# Fitting a minibinder to a LuxR-family regulator

The surface covered by the binder was a stretch of helices and loops on a LuxR-family two-component transcriptional regulator from Acidobacteriota. It mixed hydrophobic side chains with exposed carboxylates, and the 85-residue binder laid two helices across it.

The target sequence: MLEFETTTAVTTVVLADDHAIVREGIAALCAANGMRILGQVSDGMAAVQMIEELRPDFAILDLHMPQITGVEAIRRLRLNHCQAKLMILSISREEGTVMEALRAGADAYLLKDGPSRHLLDAISFVRDGGVYVSPMLRGAGLFTKSEKTRAEDPLAALSPREMEVFSYLVNGLRAKDIADLLEISPKTVDTYRASLMRKLNVHDLVGLVKFAIERNLTTTSSSTSTSAPR

The starting binder: NKKKDDDDDDEKEKKKTKRLLGQVMKIHAQLFPRFLKLLGNYAKLVEKPNEDNQEELKKAKETAEKYKQVLAMMEKRIRKLQKKL

The predicted pose of the binder on its target:
Amino acid sequence: MLEFETTTAVTTVVLADDHAIVREGIAALCAANGMRILGQVSDGMAAVQMIEELRPDFAILDLHMPQITGVEAIRRLRLNHCQAKLMILSISREEGTVMEALRAGADAYLLKDGPSRHLLDAISFVRDGGVYVSPMLRGAGLFTKSEKTRAEDPLAALSPREMEVFSYLVNGLRAKDIADLLEISPKTVDTYRASLMRKLNVHDLVGLVKFAIERNLTTTSSSTSTSAPR
Amino acid sequence: NKKKDDDDDDEKEKKKTKRLLGQVMKIHAQLFPRFLKLLGNYAKLVEKPNEDNQEELKKAKETAEKYKQVLAMMEKRIRKLQKKL
Repeated sequence: MLEFETTTAVTTVVLADDHAIVREGIAALCAANGMRILGQVSDGMAAVQMIEELRPDFAILDLHMPQITGVEAIRRLRLNHCQAKLMILSISREEGTVMEALRAGADAYLLKDGPSRHLLDAISFVRDGGVYVSPMLRGAGLFTKSEKTRAEDPLAALSPREMEVFSYLVNGLRAKDIADLLEISPKTVDTYRASLMRKLNVHDLVGLVKFAIERNLTTTSSSTSTSAPR
Repeated sequence: NKKKDDDDDDEKEKKKTKRLLGQVMKIHAQLFPRFLKLLGNYAKLVEKPNEDNQEELKKAKETAEKYKQVLAMMEKRIRKLQKKL
């Protein structure tokens, strides 16, 4: 039994599911893989309280629980600056439900009827800072709304800060407002703007906005995102 | 200077805060579907691992992580703006 010996600190987990058999199964899987279960709860409010108190590395939350849902629990935890990795485990394959969970701040969305390997893969991937969605959802509801998409993301060359600045610029925020929002100087915003424009091979704001519109990276036609100054 | 001037500045700051909050929330909502699409592309690559797609797999993971970081930054800004109201 060498799960914990020398590689890393013990990974800690809180489990929340209103079905005891599911919680016990997940706990056994975690323990067999060297993780320590700090606590188990059966409702969403208890989950929020326990996660805030115990500060686990990971929390695995059922979507449907008494009191509040797993999604609402995640929303509350993120509002209170919870840094735990928050993972939903559910039977639902509905795109709207998956999107709501991810928007609330879930780091993973998994299916209860998926292989247990997916849970272990998710923990490993999320530990490295990724967001994991069950492979069983690929090509299902999440991706049927869009036309076929290129494999490469047009913003892949940008740093995270450049992507954030890009998103604000193409949606009409002024450099001063961006500087205030990011708590940096306007000169620093200009530096990011120049860098992202070079990386995207565009030469002015009009070109940047056209780049974004052509790739559906801005607001839809219903937006009034004109570059009106005042 | 005077308490009246302080009240006017507070009202201007709240109006600006409400505007920025709305803008960041809208931008976050627009960016999120792209993040989900990237996660799906990544999951697809994980399902069919081979030597030919290992660089593509690495790039997809890195890109998804960038989007997660950007969305988290925007969420932090949203929370900060909400506290000012």

All structures here were computed, and every statement about binding is a prediction from a modeled interface, not a measurement. Each trial made substitutions in the parent, the best design up to that point. Residues named with numbers above 85 belong to the target, and the rest to the binder.

## Around target Tyr168 and Asp153

The first trial, I27K/N41L, was predicted to diminish binding sharply. Ile27, in the first helix, had rested against Ser167, Tyr168 and Asn171, while Asn41 only grazed the target. The variant could not be placed reliably, perhaps because lysine brought a charge into a closely packed site.

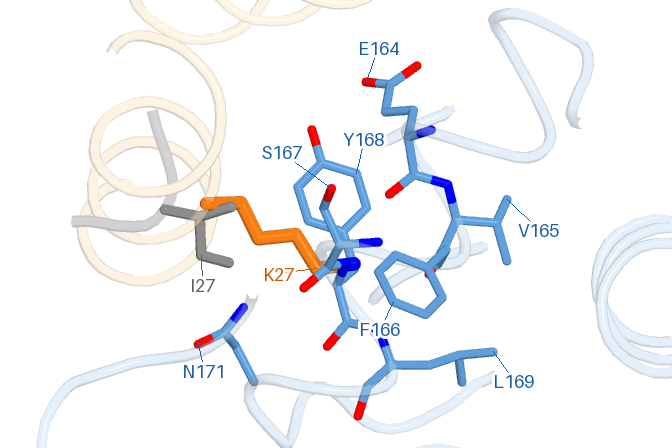
I27K overlaid on the parent's pose near Ser167, Tyr168 and Asn171, with the old side chain gray, the new one orange and target residues blue. Throughout, dashed lines are the polar contacts of just the one model drawn; the text counts only contacts that most of the models share.

I27L/R34V was also expected to reduce affinity greatly, and its position on the target was uncertain. Leucine kept position 27 hydrophobic but changed its branching, while valine could not reproduce Arg34's salt bridge to Asp153. Either might have been responsible.

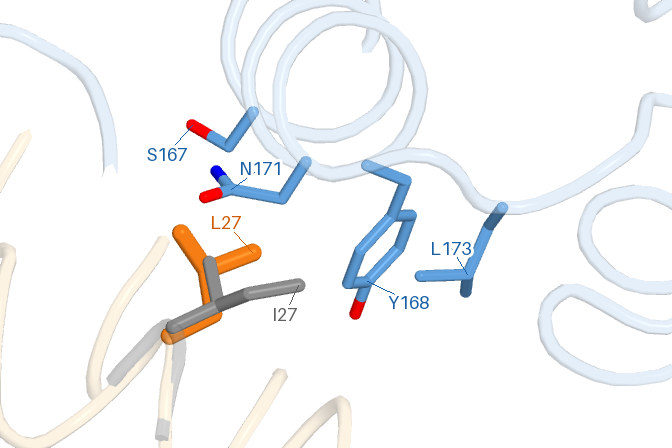
I27L overlaid on the parent's pose beside Ser167, Tyr168 and Asn171.

For F32W/Y67F, the prediction was diminished binding. Phe32 had leaned on Leu102, but tryptophan found no lasting partner as the binder shifted. In the second helix, Phe67 still met Met163 but lacked the hydroxyl with which tyrosine had hydrogen-bonded to Asp153.

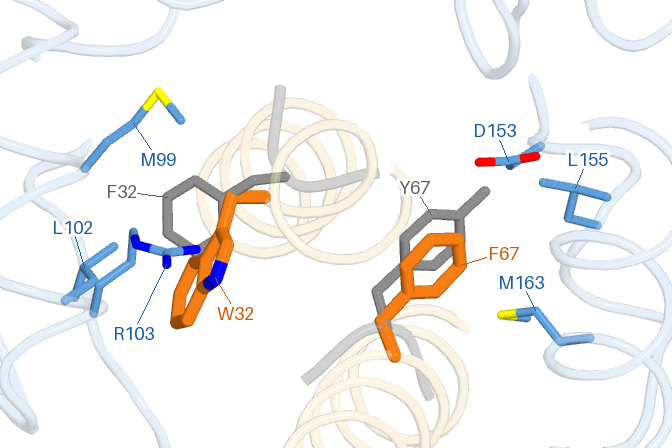
F32W and Y67F with target Leu102, Asp153 and Met163.

Trial 4, K66A/M74N, was expected to reduce affinity. Lys66 had lain against Pro160 and hydrogen-bonded to the backbone of Ala156 and Leu158, which alanine's methyl group cannot do. Asn74 traded methionine's packing on Tyr168 for a hydrogen bond, apparently too little compensation.

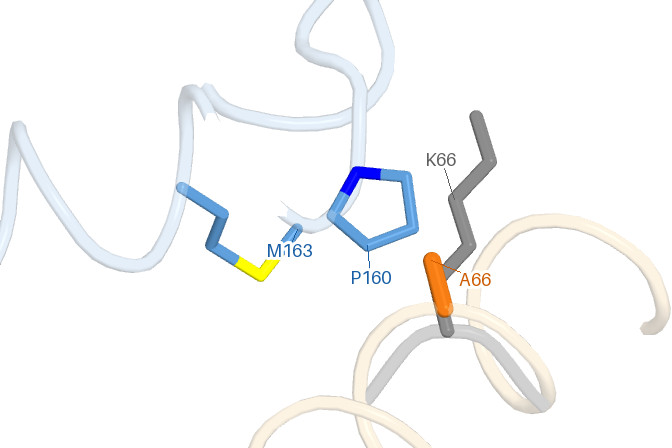
K66A near Pro160 and Met163, with the parent overlaid on the new pose.

## Along the binder's first helix

L36I/L38K was predicted to boost binding, and it became the parent. Ile36 kept leucine's contacts with Met99 and Leu102 and added Leu142 and Phe143. Lys38 still lay against Asp153, but now formed a salt bridge with it too. A positive charge plausibly suited that carboxylate better than leucine had, though both substitutions may have contributed.

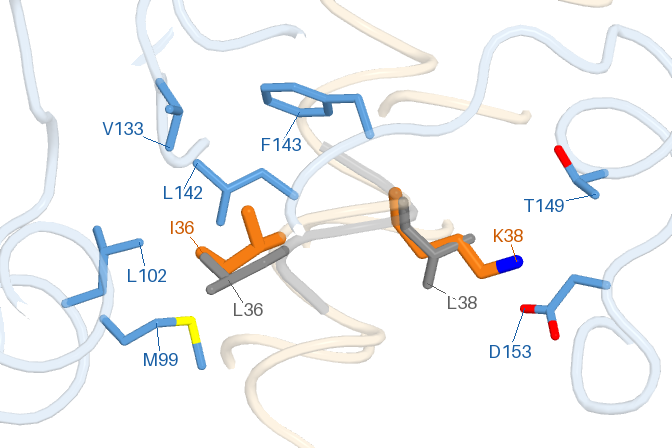
L36I and L38K among Met99, Leu102, Leu142, Phe143 and Asp153.

A steep loss of affinity was expected from L20W/N41T/L45D, which gave no trustworthy model of the complex. Leu20 had sat against Asp177, whereas Asn41 and Leu45 contributed little direct contact. Tryptophan may have been too bulky at position 20, and aspartate is a poor helix former.

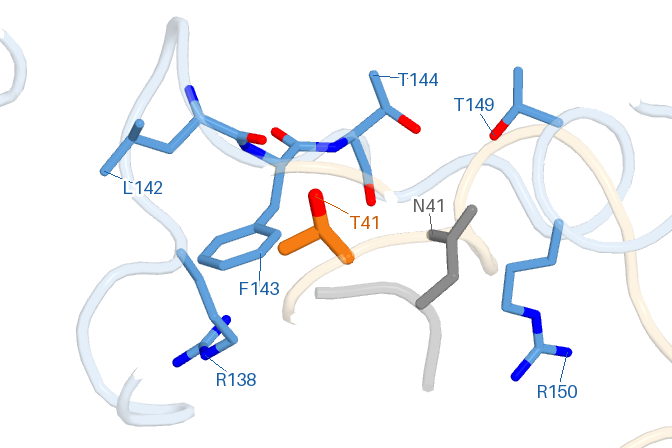
N41T overlaid on the parent's pose near Phe143 and Thr144.

Trial 7, K16Y/L31F/G40N, was expected to enhance affinity and was carried forward. Tyr16 exchanged lysine's salt bridges to Asp177 and Asp180 for a hydrogen bond to Asp177. Phe31 met Met163 as leucine had, and Asn40 settled on Phe143, which glycine had only brushed. The binder also moved, so the source of the gain was unclear.

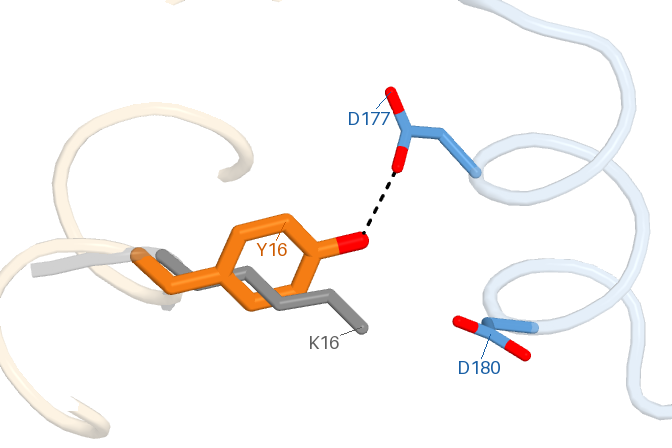
K16Y beside Asp177 and Asp180, with the parent overlaid on the new pose.

## Both helices against the target's central stretch

A43V/V70A was predicted to diminish binding. Position 43 had no persistent contact either way. Val70 had fitted against Pro160, Met163 and Glu164, but alanine reached only the first two and the binder shifted, suggesting that valine's extra carbons filled useful space.

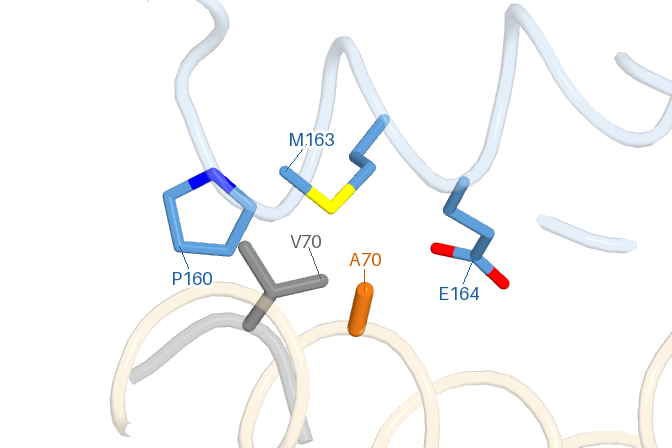
V70A against Pro160, Met163 and Glu164.

With I27F/K44N/L85K, affinity was expected to be much reduced. Phe27 kept Tyr168 and Asn171 but swapped Ser167 for Leu173, and nearby Val24 lost touch with Tyr168. The ring may have disturbed that fit. Asn44 gained a hydrogen bond to Arg138, while position 85 stayed clear of the target.

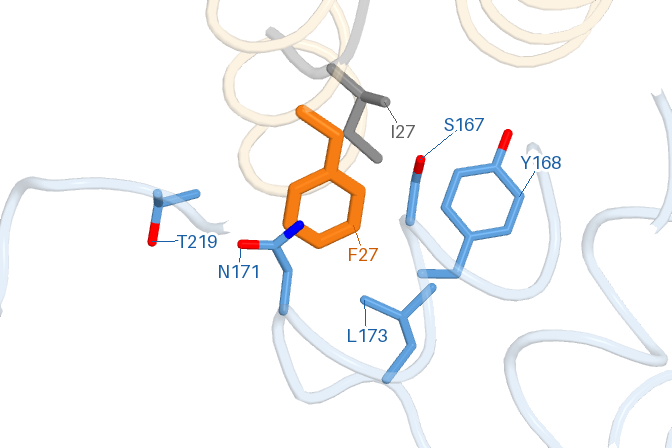
I27F with Ser167, Tyr168, Asn171 and Leu173.

Trial 10, Y67F/M74Q/L81I, was predicted to diminish binding substantially. Phe67 again gave up Asp153. Gln74 kept Tyr168 and hydrogen-bonded to Ser167 but lost Glu164, and Ile81 met Leu181 as leucine had. As the binder shifted, Gln30 also lost its hydrogen bond to the Thr218 backbone.

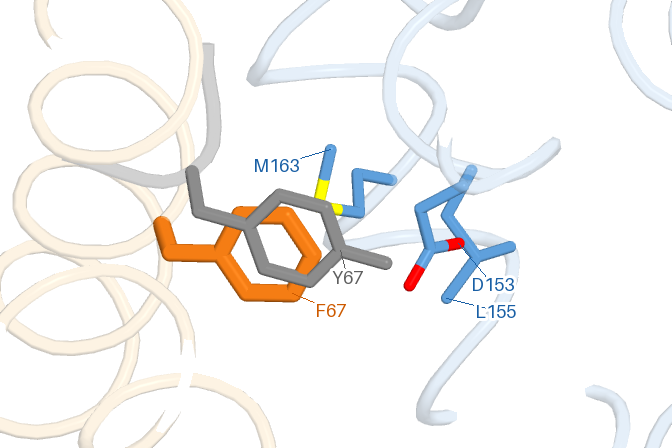
Y67F beside Asp153, Leu155 and Met163.

F32L/R34Y/K68I was expected to reduce affinity heavily. Leu32 only skimmed Val131, where phenylalanine had packed, and position 68 remained without a partner. Yet Tyr34 kept arginine's contact with Leu217, added Leu155 and hydrogen-bonded to Asp153. The binder moved and Lys66 left Met163, but the contacts did not readily explain so large a loss.

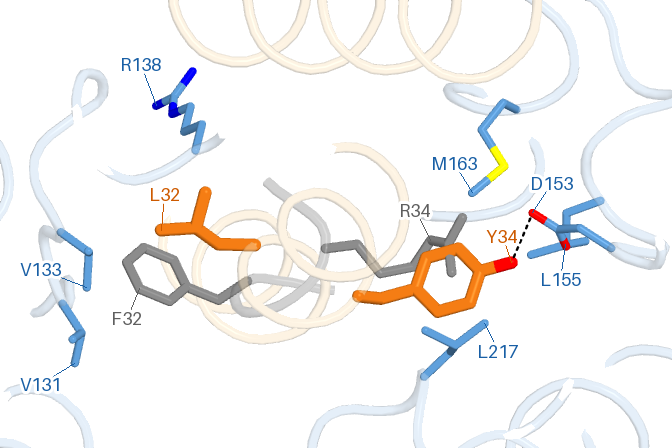
R34Y and F32L with Val131, Asp153, Leu155 and Leu217.

## Near target Met163 and the flanking aspartates

Binding was predicted to be severely diminished by F31L/F32P/K44Y, for which no dependable placement emerged. The trial removed the rings that had met Met163 and Val131, while Lys44 had no stable contact to lose. Proline lacks a backbone amide hydrogen and may have disrupted the first helix.

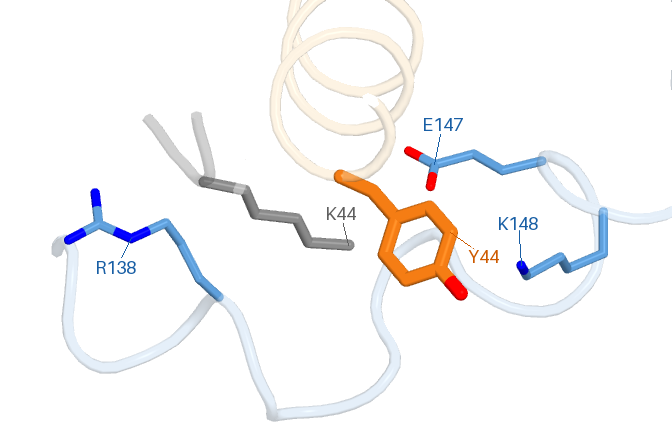
K44Y overlaid on the parent's pose near Arg138, Glu147 and Lys148.

Trial 13, L20Y/K37S, was expected to reduce affinity considerably. Leu20 had nestled against Leu173 and Leu181. Tyrosine kept Leu181 and hydrogen-bonded to Asp177 and Asp180, but it left Leu173, and Tyr16 lost its own bond to Asp177. Since position 37 had no steady contact before or after, the larger side chain at 20 was the likelier cause.

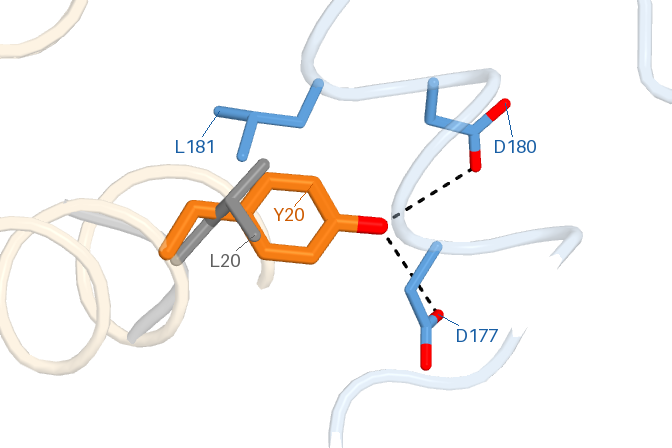
L20Y near Asp177, Asp180 and Leu181, with the parent overlaid on the new pose.

The prediction for K44I/Y67L was greatly diminished binding. Ile44 picked up Arg138, but Leu67 lost Asp153 and scarcely reached Met163. Lys38 also stopped packing against Asp153 as the binder shifted. This strengthened the inference that position 67 needed both ring and hydroxyl.

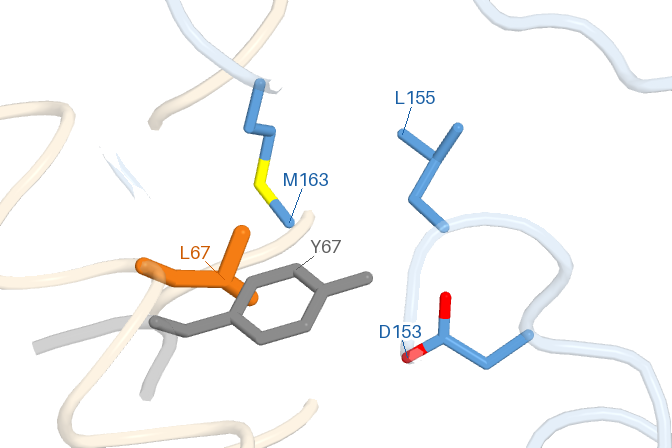
Y67L beside Asp153, Leu155 and Met163.

F31W/P33V/R34Q was predicted to boost binding and became the new parent. Where Phe31 had met only Met163, tryptophan's broader ring also covered Leu155, Phe166 and Ser167, probably burying more hydrophobic surface. Gln34 retained Leu217 and added a hydrogen bond to the Asn216 backbone. Val33 only grazed Met99, as proline had, but may have allowed a more regular helix. Their separate contributions remained unknown.

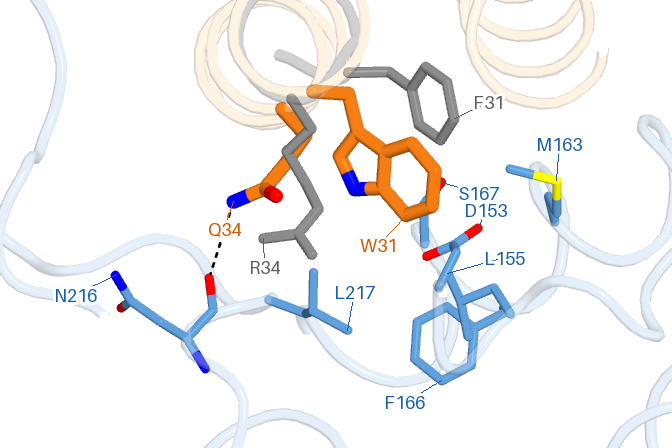
F31W and R34Q among Leu155, Met163, Phe166, Ser167, Asn216 and Leu217.

## Around target Pro160 and Glu164

Trial 16, L20Y/E65S/R77M, was expected to reduce affinity drastically, and the binder's position was unresolved. Arg77 had paired with Glu164 while lying against Leu181 and Leu182. Methionine could offer packing but no salt bridge. Glu65 had no regular partner, but the return of Tyr20 clouded the interpretation.

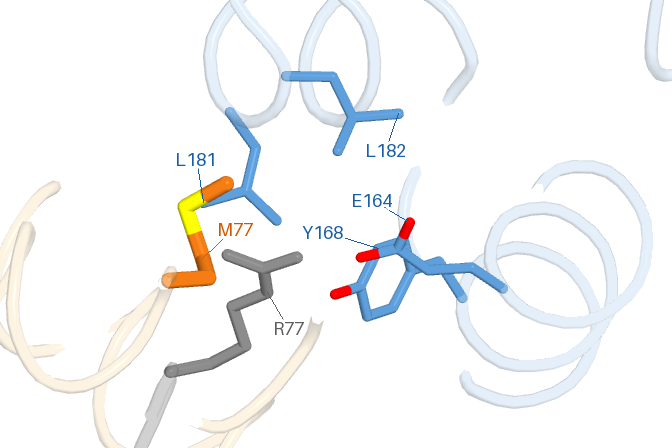
R77M with Glu164, Leu181 and Leu182.

I27F/K61F/K66T was predicted to diminish binding profoundly and likewise gave no reliable complex. Lys61 had not engaged the target. However, the trial again replaced Ile27 with a ring, and threonine was probably too short to make Lys66's backbone hydrogen bonds.

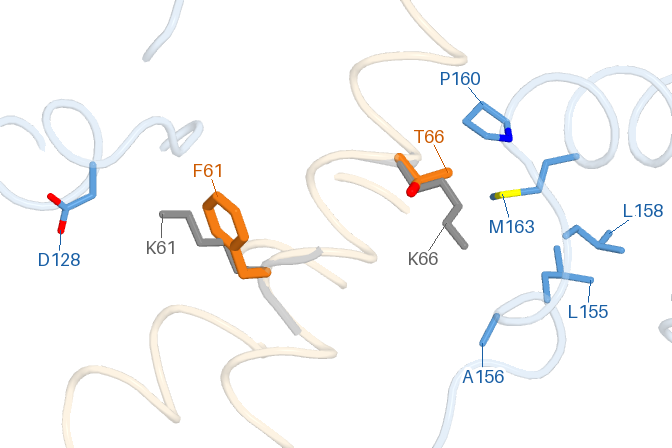
K66T and K61F overlaid on the parent's pose near Ala156, Leu158, Pro160 and Met163.

A large reduction in affinity was expected from F32M/K38I/R77S. Met32, like phenylalanine, only brushed Leu102. Ile38 gave up the salt bridge to Asp153, and Ser77 lost both the Glu164 salt bridge and contact with Leu182. Removing two charge pairs probably accounted for much of the loss.

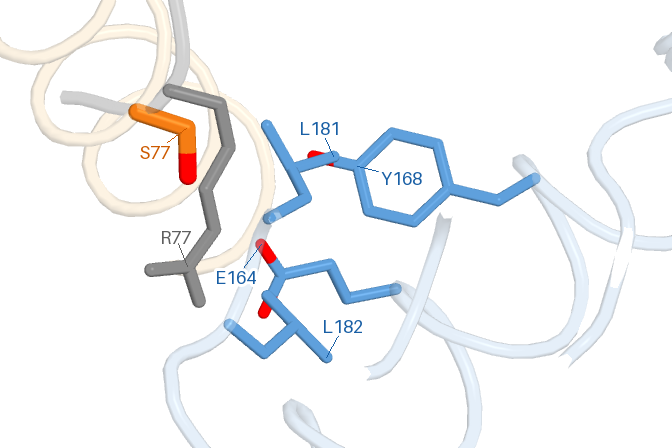
R77S beside Glu164, Leu181 and Leu182.

## The interface as a whole

The best design came from trial 15 and carried K16Y/L31W/P33V/R34Q/L36I/L38K/G40N relative to the start. Its interface was modeled with confidence, and it was predicted to bind far more strongly than the starting binder.

Its sequence: NKKKDDDDDDEKEKKYTKRLLGQVMKIHAQWFVQFIKKLNNYAKLVEKPNEDNQEELKKAKETAEKYKQVLAMMEKRIRKLQKKL

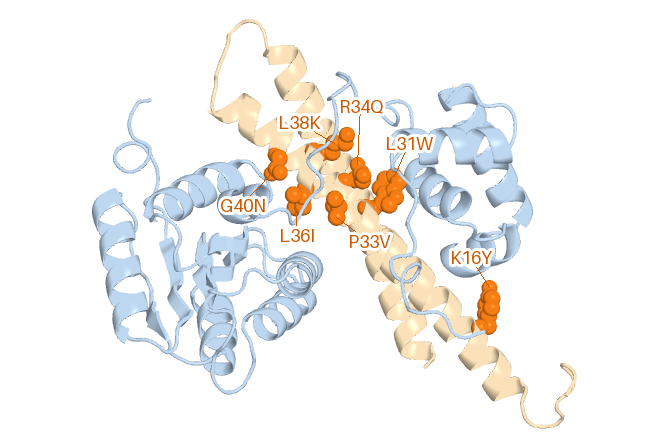
The final complex, with the target pale blue, the binder pale orange and side chains that differ from the start as orange spheres.

Because substitutions always came in groups, the preferences at single positions were inferences. For packing, the predictions favored a broad aromatic ring at 31 against Met163 and Phe166, with moderately sized aliphatic side chains elsewhere: Leu20 by Leu173 and Leu181, Ile27 by Tyr168, and Val70 by Pro160.

Around these, they favored positive charges facing the target's carboxylates, with Lys38 at Asp153 and Arg77 at Glu164. They also favored hydrogen-bond donors of the right reach: Tyr67 for Asp153, Tyr16 for Asp177 and Asp180, and Gln30, Gln34 and Lys66 for the backbone of the target's loops.

The predictions argued against rings at 20 or 27, proline at 32, smaller side chains at 66 or 70, and loss of the hydroxyl at 67 or the charges at 38 and 77. New hydrogen bonds gave no predicted benefit in variants that also gave up established packing.